# Design review: a nanobody against a Winogradskyella lipocalin-like protein

The target, a lipocalin-like domain-containing protein from Winogradskyella: MRTSIYTLLLLLLFTSCKNENVENSKSVNESKPSEQSTETPLEGNWEMIGFYNYKDNKVIDSFRTNEGYRQVKMFNKNKVMWSKLVPTDSIEWFGYGSYTATDSTLTEQMQYGSSVMNQIIAEQKEFNYKLVVTKNTFSQIRTDDEGNAVYSENYRRIN

The starting binder, a 119-residue nanobody (VHH): EVQLQESGGGLVQAGGSLRLSCAASGRTSIIFAIGWFRQAPGKEREFVAEILLINDKTYYADSVKGRFTISRDNAKNTVYLQMNSLKPEDTAVYYCAAKDPGGPLFQYWGQGTQVTVSS

Co-folded model of the target and the binder:
């Protein structure tokens, strides 16, 4: 009389991550709401029209977009994204992140993008610029540690 | 700030080879790409080659493709331009240049090194 019953029941409960009760650690974060309601006129869509290099506060070299080179930058209330088309290479160029701005400064926190941009972000996520903005144009100016201009990206509003 | 120093220029016979070096120092962590430019007497400076430090992707002017190779030694912050099959029209001052992320122009430049290719 031989009864080998033996049901090996696979009992692995996949405890999906223990949801501990994701009862918010509300204590930490809700105090930082958006007070970006006074955002500048960067909202909208913009196309680069020029790139300038500086020395001693003077333009010493310039690039104007032509023949298929394009960079478009889009801002909503608190997010920024951009894409670039470079006709001579096959690299994808785009990025997405958050931003804040004053009348004279632009700070971007890049979150992800194309493969090359993700590698840059792994080294540096925050990008700080001086800002010069009008209704239909803006310039973002990279400065050195002494506040001297190094280069600028210069944009015209599309809409 | 970023500083760049070229070396390896000189006089060489047509058909010969030369290797240029570009050593980067200072705030090298901000450098996205390093490239080579050249300027012959009476001519505008022209692009020769570029390497992206993030992924080692390389780009060449058509006039040098197949003859010149850009490479780097990451451990030494040094970029090389191996120039083979040199021609008299390669005679120029060669400049190393670097850029930080974001644009089509190079912001940092070396002093240049003379390459002379005799026929």
């Amino acid at each position: 009389m031989r009864t080998s019953i033996y049901t090996l029941l696979l009992l692995l409960l996949f405890t999906s991550c223990k949801n501990e009760n994701v009862e918010n650690s509300k204590s930490v974060n809700e105090s930082k709401p958006s007070e970006q309601s006074t955002e500048t006129p960067l909202e909208g869509n913009w196309e680069m029209i020029g790139f300038y290099n500086y020395k001693d506060n003077k333009v010493i070299d310039s690039f104007r977009t032509n023949e298929g080179y394009r960079q478009v930058k889009m801002f909503n209330k608190n997010k920024v994204m951009w894409s670039k088309l470079v006709p001579t290479d096959s690299i994808e160029w785009f990025g997405y992140g958050s931003y804040t701005a004053t009348d004279s400064t632009l700070t971007e926190q890049m979150q992800y993008g194309s493969s090359v941009m993700n590698q840059i972000i792994a080294e540096q996520k925050e990008f700080n610029y001086k800002l010069v903005v009008t209704k239909n144009t803006f310039s973002q100016i990279r400065t050195d540690d002494e506040g001297n201009a190094v280069y600028s990206e210069n944009y015209r509003r599309i809409n | 700030e970023v500083q760049l120093q070229e070396s390896g220029g000189g006089l060489v016979q047509a058909g010969g080879s030369l290797r240029l070096s570009c050593a980067a120092s200072g705030r090298t962590s901000i450098i996205f790409a390093i490239g080579w430019f050249r300027q012959a007497p009476g001519k505008e400076r022209e692009f020769v080659a570029e390497i992206l430090l993030i992924n080692d992707k390389t780009y060449y002017a058509d006039s040098v493709k197949g003859r010149f190779t850009i490479s780097r030694d990451n451990a030494k912050n040094t970029v090389y331009l191996q120039m083979n099959s040199l021609k008299p029209e390669d005679t120029a001052v060669y400049y190393c240049a670097a850029k930080d992320p974001g644009g089509p122009l190079f912001q940092y430049w070396g002093q240049g090194t003379q390459v002379t290719v005799s026929s």

The site spans target strands carrying F51, N53, F63, K84, W93, R142 and Y151, a helical stretch from V116 to E123, and neighbouring loops. At the start, the binder's CDR3 lies mainly against the strands, CDR1 meets target W93 and V116, and CDR2 reaches target D89 and Q119. Numbering is sequential along each chain and follows no antibody scheme.

Nothing here is measured: all structures and effects on binding are computed predictions. Each step edits the parent sequence, meaning the best design so far, and every edit is to the binder.

## 1. I54->P, Y59->K and P104->S

In this variant, the binder's predicted hold on the target is far weaker. In the parent sequence, I54 rests on target Q119, Y59 on target D89, and P104 on target F51, F63 and Y69. The variant has no reliable placement, so its contacts cannot explain the loss. Proline restricts the backbone, and adding one to CDR2 while removing one from CDR3 may disturb both loops. The edits are dropped.

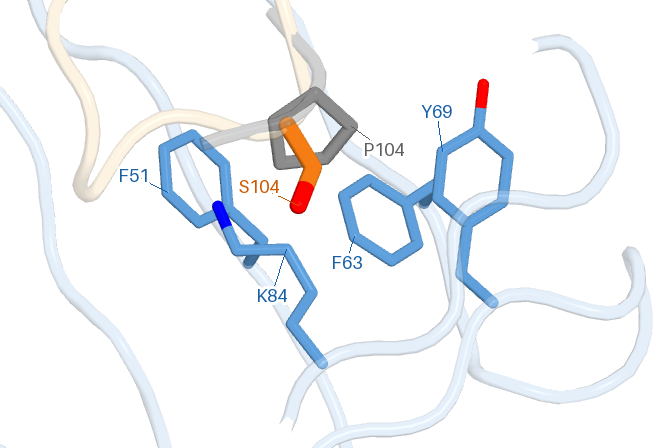
Binder edit P104->S, with the old side chain gray, the new one orange, and target F51, F63, Y69 and K84 blue. Each close-up shows one of several predicted models, with close polar atoms joined by dashes; the text follows the consensus of the predictions, so the two can differ.

## 2. F32->H and G102->A

Should these edits be adopted, the target is expected to be held about equally tightly. Binder H32 keeps target W93 but loses V116. Binder A102 gains packing on target W93 and backbone hydrogen bonds to target Y69 and K84. Gains and losses may cancel, and the parent sequence stays.

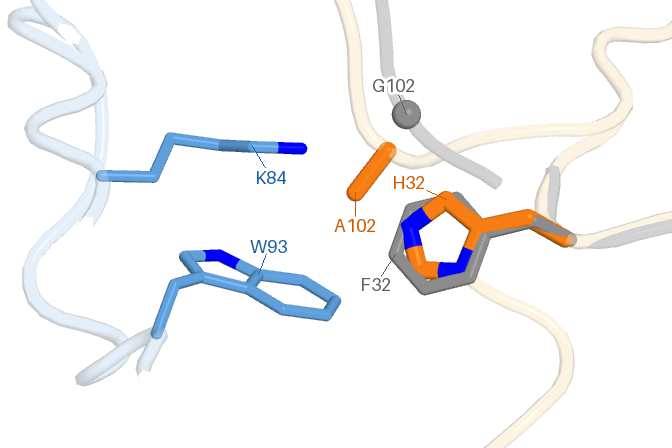
G102->A and F32->H beside target K84 and W93, with the old binder laid onto the new pose.

## 3. I30->L and D100->L

The modelled grip of this variant neither tightens nor loosens appreciably. Binder L30 only grazes target Q124 and R142. Binder L100 gives up the aspartate's salt bridge to target R142 and hydrogen bond to Y151, but still lies against that tyrosine. Those polar bonds seem dispensable, perhaps because they barely repay the cost of stripping water from a charge. Neither edit is kept.

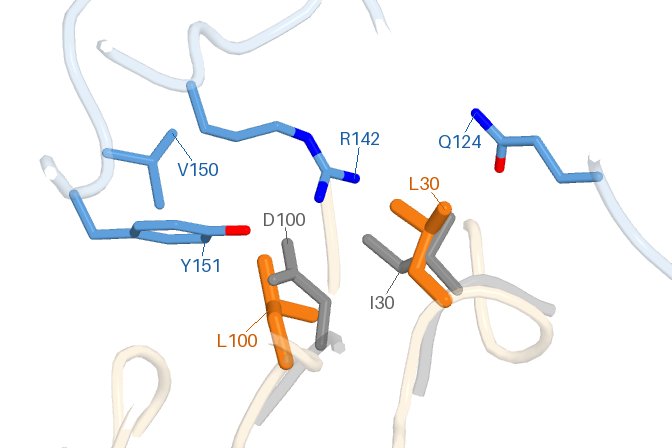
D100->L and I30->L near target Q124, R142, V150 and Y151.

## 4. L53->R and F106->Y

With these edits, the binder's computed hold is stronger. Binder L53 has no lasting partner, whereas R53 forms a salt bridge with target E123. The pose shifts, and binder I54 also settles against that glutamate. Binder position 106 keeps its backbone hydrogen bond to target N53, so the new charge pair is the likelier cause, though it is not tested alone. Both edits enter the parent sequence.

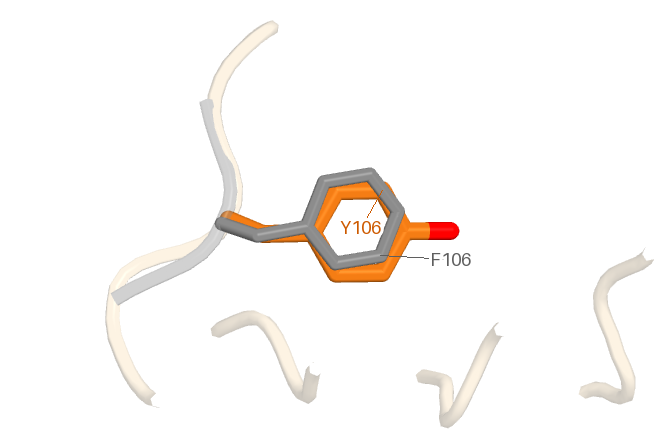
F106->Y, with no target residue near enough to be drawn.

## 5. D100->L and P104->I

If this pair is adopted, the target is predicted to be held about as tightly as before. Binder L100 trades polar bonds for packing alone against target R142 and Y151. Binder I104 keeps target F51 and F63 and adds M48 and Y69 in a shifted pose. The broader contact brings no clear benefit, and the parent sequence stands.

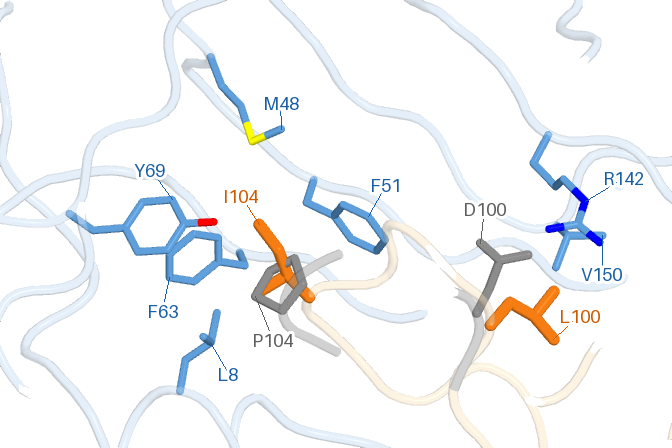
P104->I and D100->L among target M48, F51, F63, Y69, R142 and V150.

## 6. D100->N and G103->L

This variant's predicted grip loosens. Binder N100 loses the salt bridge to target R142 and the hydrogen bond to Y151, while binder L103 gains packing on target F51 and Y151. The pose moves, and binder I54 leaves target E123. Since steps 3 and 5 tolerate losing the aspartate, the cause may be asparagine itself or the loss of glycine's flexibility. Both edits are discarded.

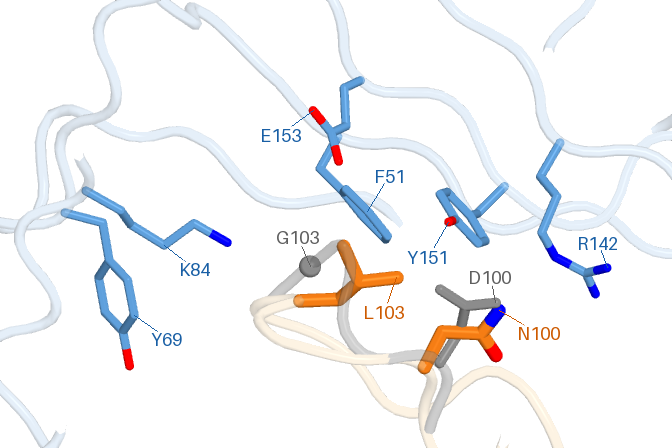
G103->L and D100->N with target F51, Y69, K84, R142, Y151 and E153.

## 7. P101->S, Y106->E and Y108->T

In this variant, the binder's modelled hold is much weaker. Beforehand, P101 brushes target I120, the Y106 backbone bonds to target N53, and Y108 hydrogen-bonds to target R142. No trustworthy pose emerges afterwards. Replacing a proline and two aromatic rings with smaller polar groups may unsettle CDR3, but the edits cannot be separated. None is kept.

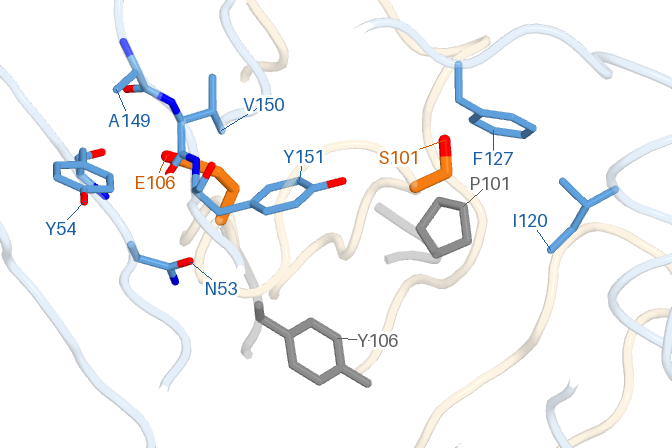
P101->S and Y106->E laid onto the parent sequence's pose, near target N53, Y54, I120, V150 and Y151.

## 8. F32->L and L105->V

Should these edits be adopted, the target is expected to be held far more weakly. In the parent sequence, F32 sits against target W93, V116 and I120, and L105 nestles among target F51, N53, D61, S62 and F63. The variant cannot be placed with confidence. Both replacements are hydrophobic but smaller, suggesting that fit matters at one or both positions. The parent sequence is retained.

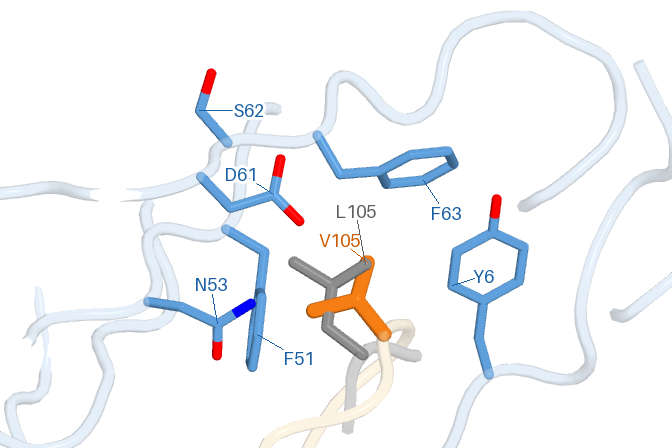
L105->V beside target F51, N53, D61, S62 and F63.

## 9. D100->L and P101->I

The computed grip of this variant tightens. Where binder P101 only skims target I120, I101 lies against the rings of target F51 and Y151. The pose shifts, binder G102 gains a backbone hydrogen bond to target K84, and binder L100 makes only light contact. Because D100->L brings no gain in its earlier pairings, isoleucine covering aromatic surface is the more plausible driver. Both edits are carried forward.

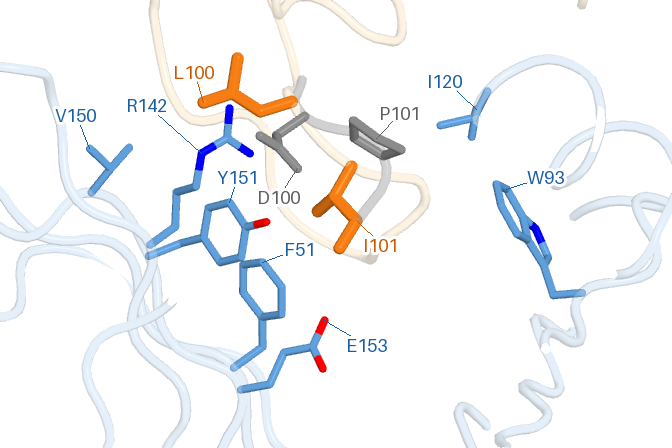
D100->L and P101->I with target F51, W93, I120, R142 and Y151.

## 10. I101->V and Y108->R

With this pair, the binder's predicted hold is weaker. Binder V101 still meets target F51 and Y151 and adds L12, but R108 largely loses the tyrosine's packing on target V150. Binder F32 also leaves target V116 as the pose moves. Poorer hydrophobic coverage may be responsible, and the edits are set aside.

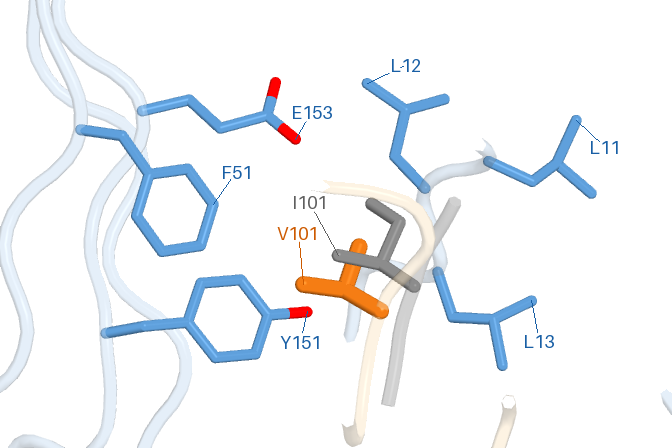
I101->V near target L12, F51, Y151 and E153.

## 11. R53->L, N55->I and Y108->R

If these edits are adopted, the target is predicted to be held much more weakly. Binder L53 cannot keep the salt bridge to target E123, I55 exchanges a hydrogen bond to target Q119 for packing on target I91, and R108 again scarcely reaches target V150. The shifted pose also loses packing on target I120 and E123, consistent with a loosened attachment to the helix. Nothing is carried forward.

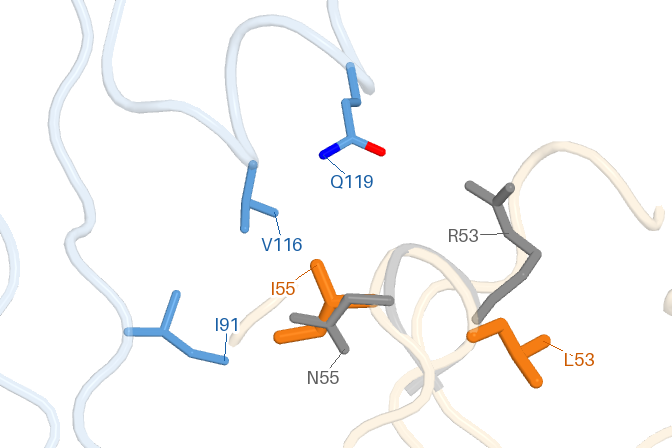
N55->I and R53->L near target I91, V116 and Q119, with the old binder laid onto the new pose.

## 12. I30->V, Y59->F and G102->F

This variant's modelled grip tightens. Binder G102 offers only a backbone hydrogen bond to target K84, whereas F102 spreads across target K84, V86, I91 and W93. Binder L52 and K57 also come to rest on target I91. Binder V30 and F59 make only glancing contact, so the new ring at 102 is the likeliest source of the gain, although it is not isolated. All three edits join the parent sequence.

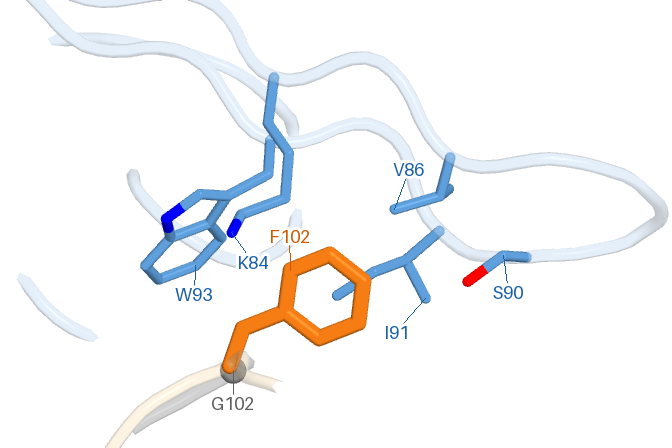
G102->F among target K84, V86, S90, I91 and W93.

## 13. K57->Y and Q107->R

In this variant, the binder's computed hold is far weaker. Binder Y57 keeps the contact with target I91. Binder R107 bonds to the backbone of target Y54, but loses the glutamine's hydrogen bond to target N53 and its packing on Y151. The pose shifts and binder Y108 leaves target V150, so the longer, charged side chain may displace this end of CDR3. Both edits are dropped.

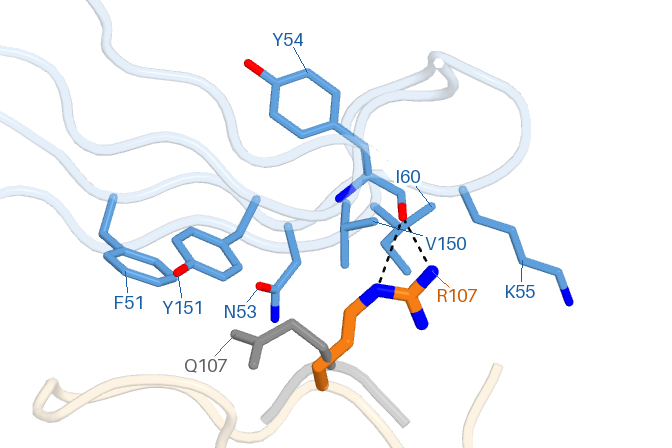
Q107->R beside target F51, N53, Y54, V150 and Y151.

## 14. F59->I and F102->T

Should this pair be adopted, the target is expected to be held more weakly. Binder I59 loses an already marginal contact. Binder T102 restores the backbone hydrogen bond to target K84 and still meets W93, but no longer covers target V86 or I91. The bond apparently cannot replace the ring's reach, and the parent sequence stays.

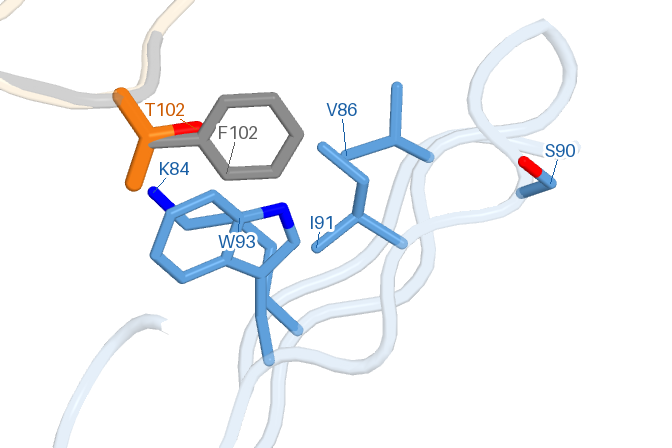
F102->T with target K84, V86, S90, I91 and W93.

## 15. L100->F and F102->M

The predicted grip of this variant loosens sharply. Binder F100 exchanges target R142 for V150, which binder Y108 stops contacting. Binder M102 bonds through its backbone to target K84, but its packing shrinks to target W93 alone. Crowding at 100 and the missing flat ring at 102 may both contribute. Neither edit is kept.

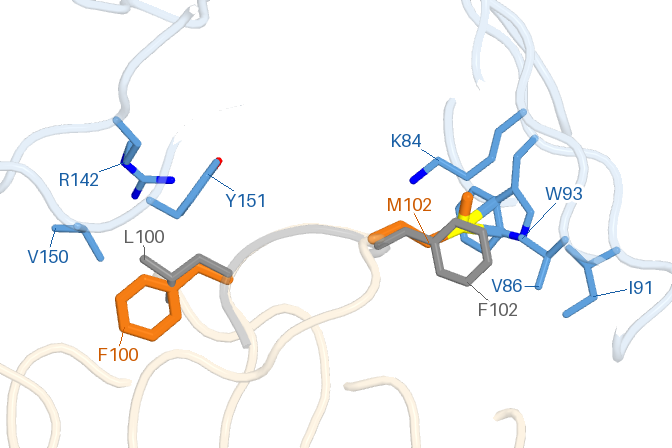
F102->M and L100->F near target K84, V86, I91, W93, R142, V150 and Y151.

## 16. F32->Y and L105->R

With these edits, the binder's modelled hold is much weaker. Binder Y32 gains a hydrogen bond to target D89 but leaves target V116 and I120. Binder R105 forms a salt bridge with target D61 and a hydrogen bond to the S62 backbone, yet keeps packing only on target F63. The shifted pose also breaks binder R27's salt bridge to target D145. The new polar bonds seem a poor exchange for close packing, and the edits are discarded.

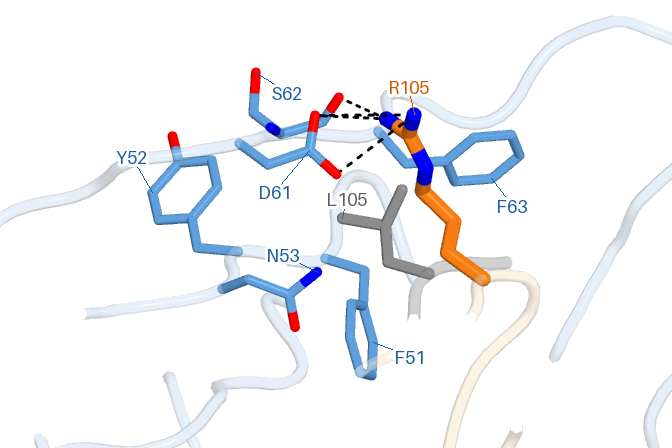
L105->R beside target F51, N53, D61, S62 and F63.

## 17. R27->N, L105->S and Y106->S

If these edits are adopted, the target is predicted to be held far more weakly. They remove the charge that pairs with target D145, the leucine that sits by target F51 and F63, and the ring at binder position 106. With no dependable pose, the cause is uncertain, though lost packing at 105 would agree with steps 8 and 16. The parent sequence stands.

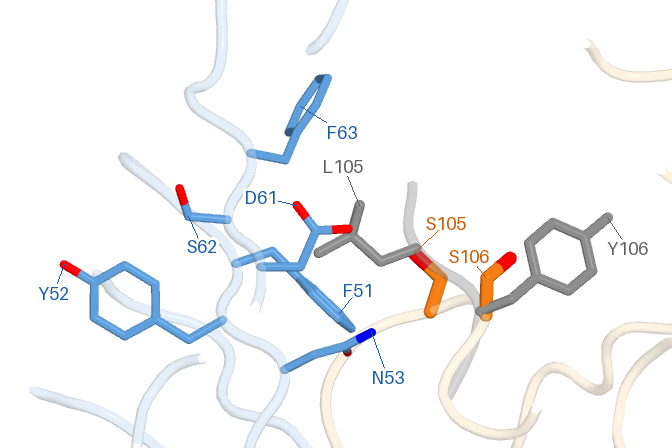
L105->S and Y106->S laid onto the parent sequence's pose, near target F51, N53, D61, S62 and F63.

## 18. R27->K, L100->I and L105->F

This variant's computed grip loosens greatly. Binder K27 preserves the salt bridge to target D145, and I100 keeps target R142 and Y151 while adding V150. Binder F105 retains target F51 and F63 but loses N53, D61 and S62. As the pose shifts, binder L52 and F102 leave target I91. A poor fit of the ring at 105 is the likeliest explanation, and the edits are dropped.

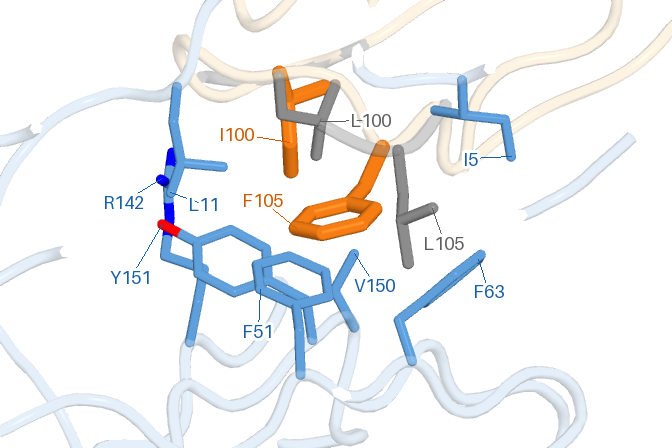
L105->F and L100->I near target F51, F63, R142, V150 and Y151, with the old binder laid onto the new pose.

## The resulting design

The best design comes from step 12 and carries I30->V, L53->R, Y59->F, D100->L, P101->I, G102->F and F106->Y. It is predicted to bind far better than the starting nanobody, with a confidently modelled interface.

Its sequence: EVQLQESGGGLVQAGGSLRLSCAASGRTSVIFAIGWFRQAPGKEREFVAEILRINDKTFYADSVKGRFTISRDNAKNTVYLQMNSLKPEDTAVYYCAAKLIFGPLYQYWGQGTQVTVSS

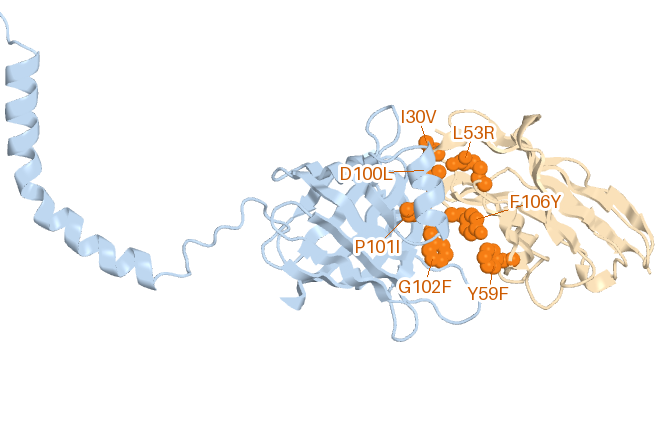
The whole final complex, with the target pale blue, the binder pale orange, and side chains that differ from the start as orange spheres.

## What this target wants from a binder

The predictions favor a closely fitted, hydrophobic CDR3, although grouped edits make each position's role an inference. Binder I101 covers target F51 and Y151, and F102 lays an aromatic ring across target K84, V86, I91 and W93. Binder L105 fits among target F51, N53 and D61 to F63, and every variant replacing it, whether with valine, arginine, serine or phenylalanine, fares far worse.

Around that core, they favor phenylalanine at binder position 32 against target W93, V116 and I120, and tyrosine at 108 against target V150. The favored polar links run from binder R53 to target E123, N55 to target Q119, and Q107 to target N53. Binder position 100 accepts leucine and needs no salt bridge to target R142.

The predictions argue against smaller or more flexible replacements for binder F102, arginine at 105, 107 or 108, and possibly bulk at G103. They also disfavor trading fitted packing for polar bonds, since several variants gain a hydrogen bond or salt bridge and still lose predicted binding strength.